# Reshaping a minibinder against the flagellar export chaperone FliS

The target was the bacterial chaperone FliS: MNYNASMRQYLNDDINAKTTSLDPHKIIEEVLKDLKKNMETLAYSIDHEPVISSIKSNSFSKSLTAIYILQSSLNFDDGEEIATNLFNIYEFCKNGIMKGFTKRDSKLIYDAIPPIDEILDGWKQIK

The starting design was a 94-residue minibinder: MRKRLVDDFYEAAFLLALEQLRDKFPGSGVSEEELEKRARKAVEKYAVPKFGEDAEPIQLSSTFTKDSLKLELLDADGNVLAEFKMFFPDDDDD

In silico complex, binder last:
């Protein structure tokens, strides 16, 4: 579909205007980094901010947006098993974010970061 | 097997509303079940589809102030496809 345009919109919304490159590989890398950053910010905010804040709500919504973009970018035609595994990892990440936010349990979010790091590392090895 | 961002919009609206209600009534005798019920009712009442159900959503955007919570579902052009907006009076009603 038009997920390249969706990724540009996501990256242009805020802090990512400098990454308006047309390279799809670089776009996915930046979305993964942004997802990790927002998950860390959200988890930290859960532990250190006693009330809802613009930082907490913004990092929450940005994390969900990043996951949608990443799941939408998957190519099931070229590697169905790999794409399905990645989809499921992103679902695990989303569940951790949602439950961590709901239960005010930062561990559920922090536990979902290492799988994202593994995906990011693997993505960087692919050209 | 893709998950629509529309479903996430409604769930995110619920969770953000719930978190705000928890902050309003910390330990005040209002049960967690009652807060969840109020948050669900707020989403049912105040989440409004706006434009272009044929447009593809790509982004969730939240705005949180002292007195309000707003969550928007946006397409690639920045059009608001759905909006949830909830006002919380400061504790000056009493």
């Amino acid at each position: 579909m038009n997920y390249n345009a969706s990724m540009r919109q996501y990256l242009n919304d805020d802090i990512n205007a400098k990454t308006t490159s047309l390279d799809p590989h670089k776009i996915i890398e930046e979305v993964l980094k942004d997802l990790k950053k927002n998950m860390e910010t959200l988890a930290y905010s859960i532990d250190h901010e006693p009330v809802i804040s613009s930082i907490k709500s913004n990092s929450f919504s940005k994390s969900l947006t990043a996951i949608y973009i990443l799941q939408s970018s998957l190519n099931f035609d070229d590697g169905e098993e790999i794409a399905t595994n990645l989809f499921n990892i992103y679902e695990f990440c989303k569940n951790g974010i949602m439950k961590g936010f709901t239960k005010r349990d930062s561990k559920l979010i922090y536990d979902a970061i290492p799988p994202i790091d593994e995906i990011l590392d693997g993505w960087k090895q692919i050209k | 097997m893709r998950k629509r961002l529309v479903d996430d919009f409604y769930e995110a609206a619920f969770l953000l509303a719930l978190e705000q209600l928890r902050d309003k009534f910390p330990g005040s005798g209002v049960s967690e079940e009652e807060l969840e019920k109020r948050a669900r009712k707020a989403v049912e009442k105040y989440a409004v589809p706006k434009f272009g159900e044929d447009a593809e959503p790509i982004q969730l955007s939240s705005t949180f102030t002292k007195d309000s919570l707003k969550l928007e579902l946006l397409d690639a052009d920045g059009n608001v496809l759905a909006e949830f907006k909830m006002f919380f009076p400061d504790d000056d009603d009493d």

The site was mostly helical, with a hydrophobic patch around target F60, M98 and F101, bordered by K56, K94 and R104. The binder's first helix lay across this patch, while its second strand ran from target I52 toward T65. Every structure and outcome here came from computational prediction, and none was measured in a laboratory.

## L15Y + D23I

Binder L15 rested against target F60, M98, F101 and T102. Binder D23 touched target V51, hydrogen-bonded to the I52 backbone and formed a salt bridge with R104.

Placed in the starting design, the pair shifted predicted binding very unfavorably. No reliable complex emerged. Tyrosine may have crowded the patch, and isoleucine could supply neither of aspartate's polar interactions.

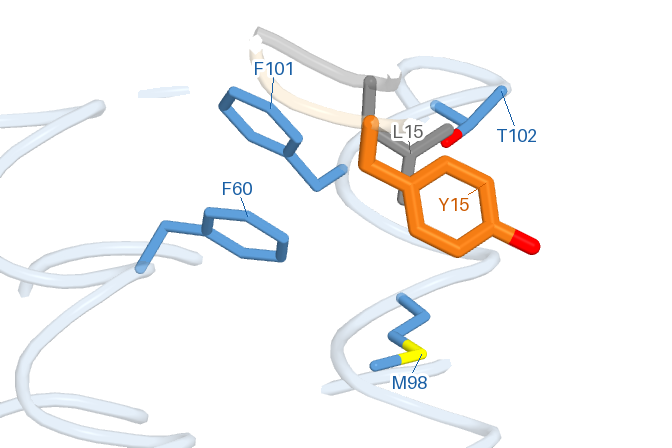
L15Y beside target F60, M98, F101 and T102, with the old side chain gray, the new one orange and target residues blue. Throughout, dashed lines are the polar contacts of just the one model drawn; some don't hold up in repeat predictions, and the text doesn't count them.

## S61Y + D75E + G78A

Binder S61 only grazed the target's own S61, and binder loop residues D75 and G78 brushed target Q9.

There was reason to expect much weaker binding. The binder could not be placed with confidence. Such faint original contacts did not explain this, though a bulky ring or a stiffer loop might have interfered.

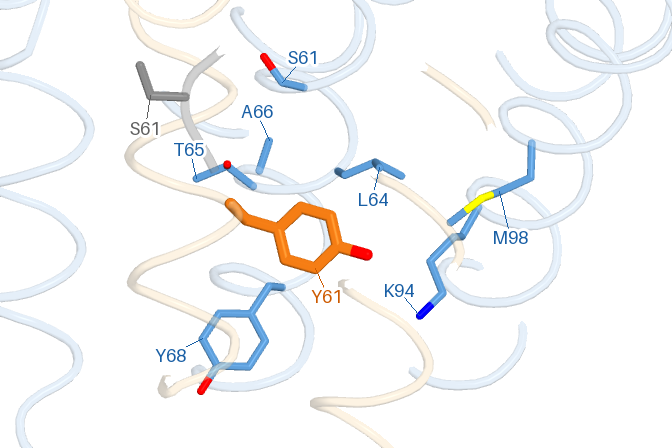
S61Y, overlaid on the earlier pose, near target S61, L64 and T65.

## L5F + D8E + D23E

Binder L5 leaned on target Y68, D8 paired with target K94, and D23 held target V51, I52 and R104.

Under these replacements, predicted affinity went down. F5 still met Y68, and E8 kept the K94 salt bridge but approached the like-charged target E91. E23 retained only V51. The longer acids probably put their charges in less useful places.

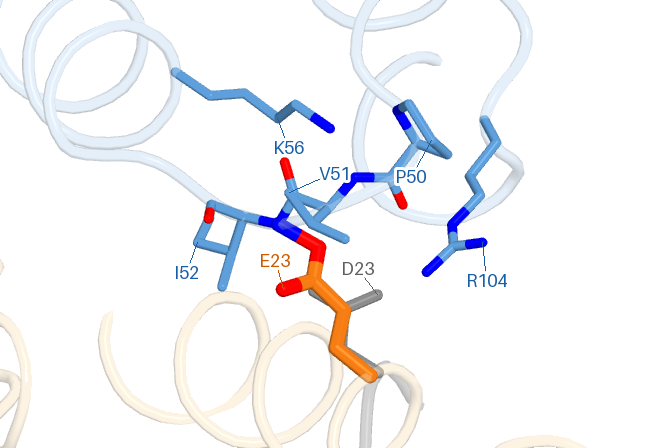
D23E near target V51, I52 and R104.

## L5F + S61K

Binder L5 again started against target Y68, with binder S61 at the fringe of the interface.

This pair shifted predicted binding favorably and became the best design so far. F5 reached target T65 as well as Y68, and binder Q59 picked up target Y10, while K61 stayed peripheral. The broader ring was a plausible contributor, which suggested that the previous variant had suffered from its glutamates.

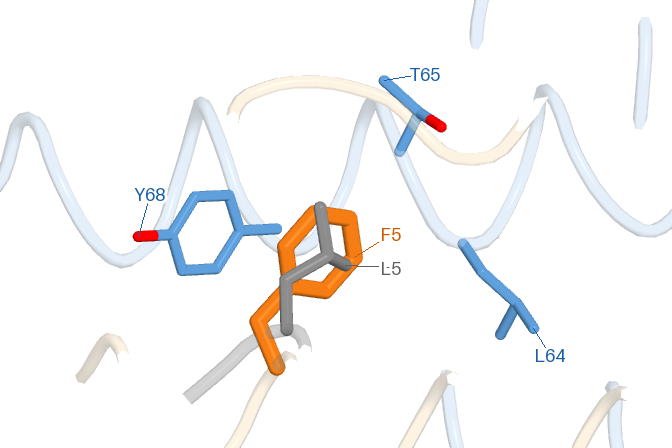
L5F near target L64, T65 and Y68.

## L16R + E19S

Binder L16 sat against target S57, F60 and F101. Binder E19 touched target I52 and F101 and formed salt bridges with K56 and R104.

Binding was expected to be much weaker, and no trustworthy pose was found. The variant put a positive charge into a hydrophobic patch while removing the acid that paired with nearby basic residues. Either could have been costly.

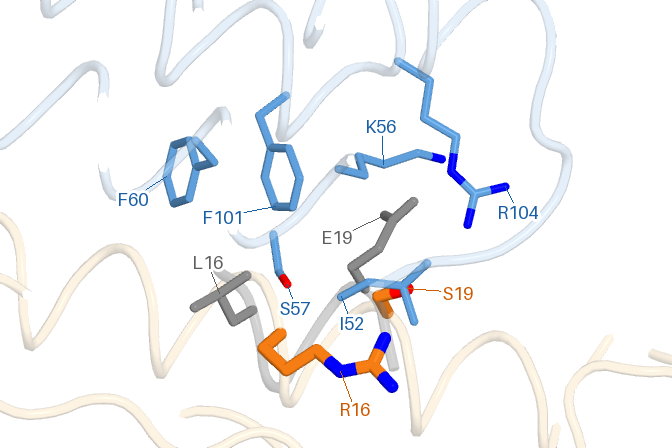
L16R + E19S, overlaid on the earlier pose, near target K56, F60, F101 and R104.

## Q59M + L60I

On the binder's second strand, Q59 touched target Y10 and T65. Binder L60 lay against target L64, its backbone hydrogen-bonded to T65.

Predicted affinity held about steady, and the variant was not adopted. M59 kept only T65. I60 preserved leucine's contacts and added target S61, although binder S62 lost its hydrogen bond to that serine. Small gains and losses may have cancelled.

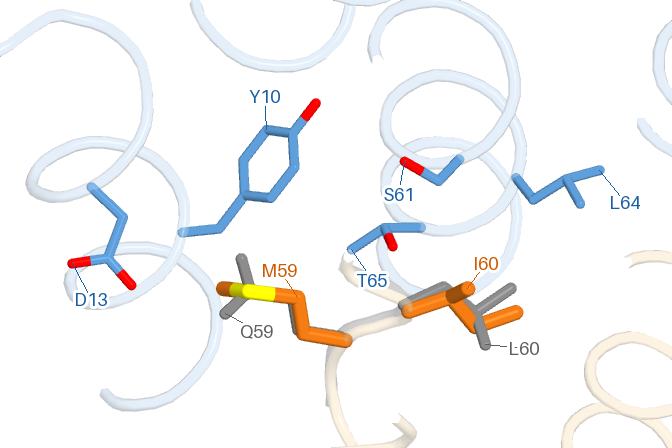
Q59M + L60I near target Y10, S61, L64 and T65.

## R4K + P57M

Binder R4 lay against target F87 and formed a salt bridge with E91, close to the like-charged K94. Binder P57 brushed target Y68.

In the best design so far, these replacements shifted modelled binding sharply for the worse. K4 kept the salt bridge but lost F87. M57 settled against Y68, yet binder E56 lost its hydrogen bond to that tyrosine. Arginine's flat tip, or proline's restraint on the loop, may have mattered.

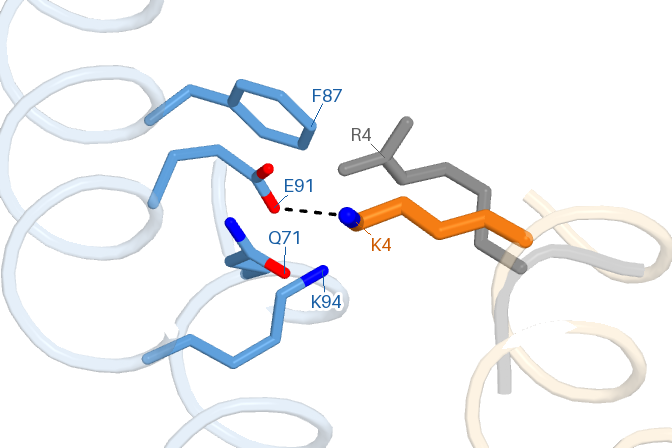
R4K near target F87, E91 and K94.

## F51A + I58A + F64L

Binder F51 had no lasting target contact, I58 touched target S6, and F64 covered target I52, S53 and S54.

There was reason to expect stronger binding, and all three replacements were carried forward. A51 remained out of contact and A58 still reached S6. L64 kept phenylalanine's partners and added a backbone hydrogen bond to S54. Binder P57 and Q59 gained hydrogen bonds to target Y68 and D13, respectively. Smaller side chains may have let the strand settle better, though no single replacement could be credited.

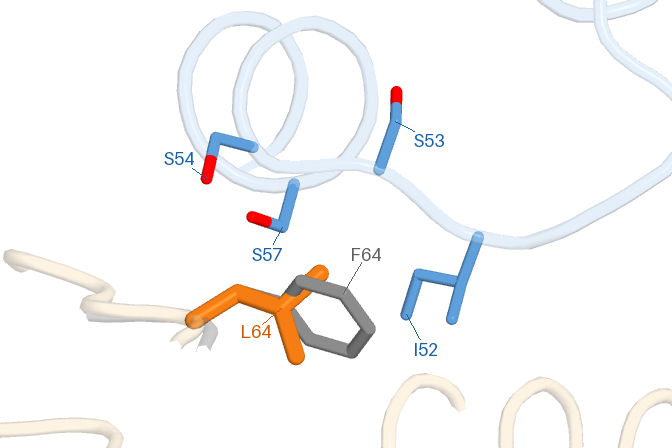
F64L near target I52, S53 and S54.

## F5Y + D8G

Binder F5 spanned target T65 and Y68, while binder D8 formed its salt bridge with target K94.

Under this pair, computed affinity fell steeply. Y5 kept only Y68, G8 lost K94, and binder A12 lost target F60. Glycine removed the charge and probably loosened the helix, though the tyrosine could also have contributed.

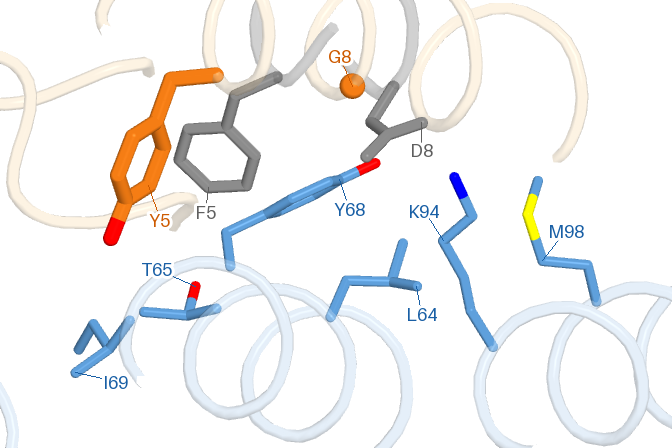
F5Y + D8G near target T65, Y68 and K94.

## R22W + L60Q

Binder R22 hydrogen-bonded to the backbone of target T102, despite the nearby positive charge of R104. Binder L60 lay against target L64 and bonded to T65.

The pair moved predicted binding in a strongly unfavorable direction. W22 leaned on R104 without the T102 bond, and binder D23 lost its I52 hydrogen bond and R104 salt bridge. Q60 kept leucine's contacts and added target S61. The disrupted polar network was a likely cause, as was an amide beside hydrophobic L64.

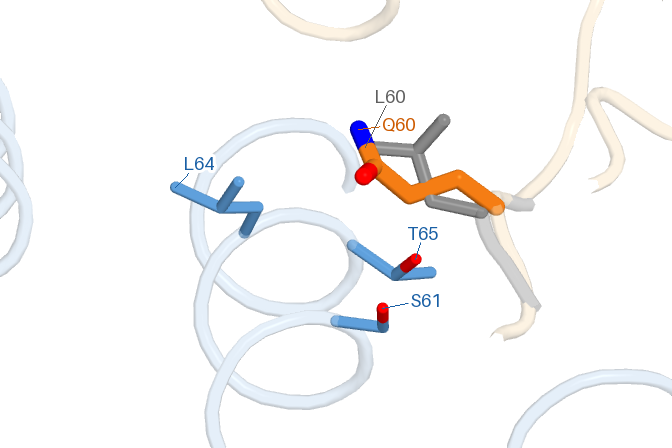
L60Q near target S61, L64 and T65.

## A12L + D23Q

Binder A12 fitted against target F60, and binder D23 engaged target V51, I52 and R104.

Much weaker binding was expected. L12 reached target M98 as well as F60, but the binder shifted, and its M1 lost target Y68, Q71 and F87. Uncharged Q23 merely skimmed R104. Leucine may have wedged the helix aside while glutamine released its end.

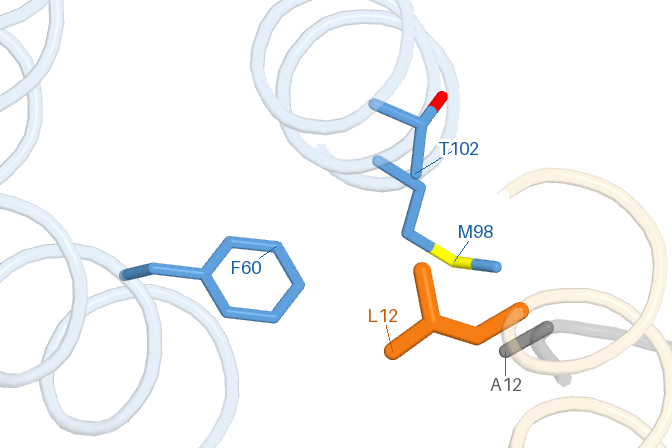
A12L near target F60, M98 and T102, with the old binder overlaid on the new pose.

## F5Y + L15H

Binder F5 touched target T65 and Y68, and binder L15 now rested on target M98, F101 and T102.

Predicted affinity dropped sharply. Y5 gained a hydrogen bond to T65 and H15 to T102, but binder E56, S62 and L64 lost theirs to target Y68, N58 and S54, respectively. The new bonds perhaps failed to repay the cost of burying polar groups.

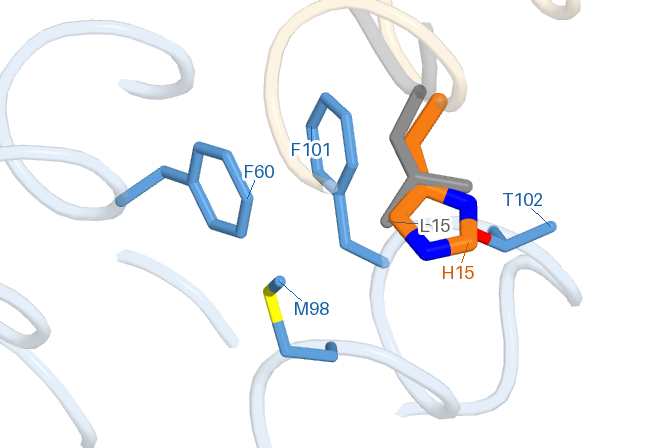
L15H near target F60, M98, F101 and T102.

## L15P + L71V

Binder L15 met target M98, F101 and T102, while L71, on the binder's third strand, grazed target S61.

These replacements shifted modelled binding very unfavorably. P15 touched target F60 and F101, and V71 made no persistent contact. Binder F5 lost target T65, and D23 lost its bond to target I52. Proline lacks a backbone NH and probably distorted the helix, disturbing contacts toward both ends.

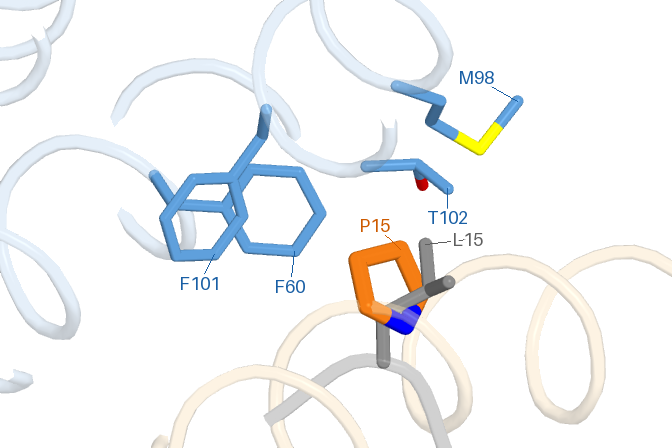
L15P near target F60, M98, F101 and T102.

## F5G + E56R

Binder F5 covered target T65 and Y68, and binder E56 hydrogen-bonded to the same tyrosine.

There was reason to expect far weaker binding. G5 scarcely reached Y68, R56 met the target's M1 instead, and the binder's own M1 lost target Y68 and Q71. Removing both the ring and the hydrogen bond probably left Y68 poorly held.

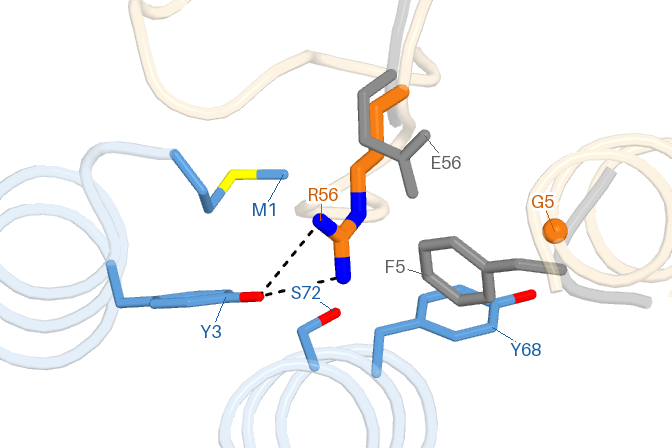
F5G + E56R near target M1 and Y68, with the old binder overlaid on the new pose.

## L15A + F88R

Binder L15 lay against target M98, F101 and T102. Binder F88, in a loop, had no consistent target contact.

Under this pair, predicted affinity went up, and both replacements were kept. A15 touched target F60 and F101, while R88 stayed clear of the interface. Binder R22, Q59 and L69 gained packing against target R104, Q9 and I52, respectively. Alanine may have let the helix nestle in without the bulk of tyrosine, the polarity of histidine or the distortion of proline. An indirect effect of R88 remained possible.

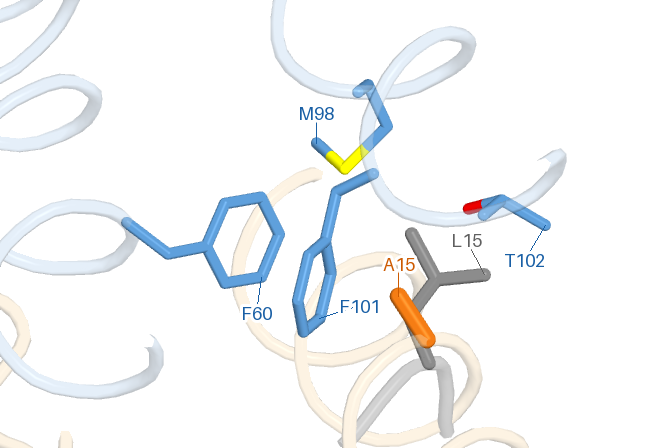
L15A near target F60, M98, F101 and T102.

## E11V + L60D

Binder E11 touched target M98, and binder L60 held target L64 and T65.

In the best design so far, the pair shifted predicted binding heavily for the worse. No dependable pose remained. Aspartate brought a charge beside hydrophobic L64, and valine suits a helix less well than glutamate, so either may have been responsible.

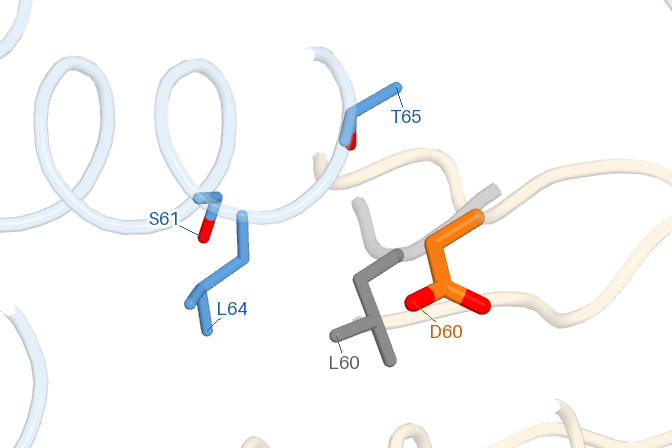
L60D near target S61, L64 and T65.

## What this target wanted from a binder

The best design overall carried L5F + L15A + F51A + I58A + S61K + F64L + F88R. Its modelled interface was confident, and it was predicted to bind far better than the start: MRKRFVDDFYEAAFALALEQLRDKFPGSGVSEEELEKRARKAVEKYAVPKAGEDAEPAQLKSTLTKDSLKLELLDADGNVLAEFKMFRPDDDDD

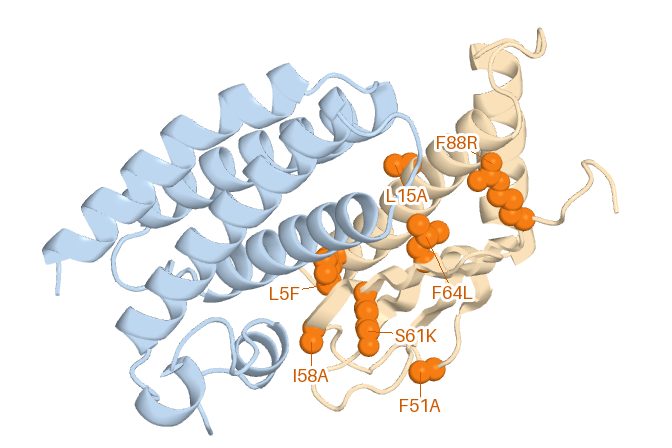
The whole final complex, with the target pale blue, the binder pale orange and the side chains that differ from the start as orange spheres.

Because replacements always came in groups, each preference was an inference. The predictions favored an intact binder helix presenting small A12 and A15 and hydrophobic L16 to target F60 and F101. They favored phenylalanine at binder position 5 against target T65 and Y68, with binder E56 hydrogen-bonding to that tyrosine.

Around the patch, they favored keeping the original charge pairs: binder R4 with target E91, D8 with K94, E19 with K56 and R104, and D23 with R104. Binder R22 held the target's T102 backbone. Along the binder strand, leucine or isoleucine suited position 60 beside target L64, S62 supplied hydrogen bonds, and leucine at 64 fitted target I52 to S54.

The predictions disfavored variants with glycine or proline in the helix, tyrosine at 5, extra bulk at 12, rings at 15, or polar side chains at 16 and 60. Every variant that replaced D23 also fared worse, even the one that kept its charge.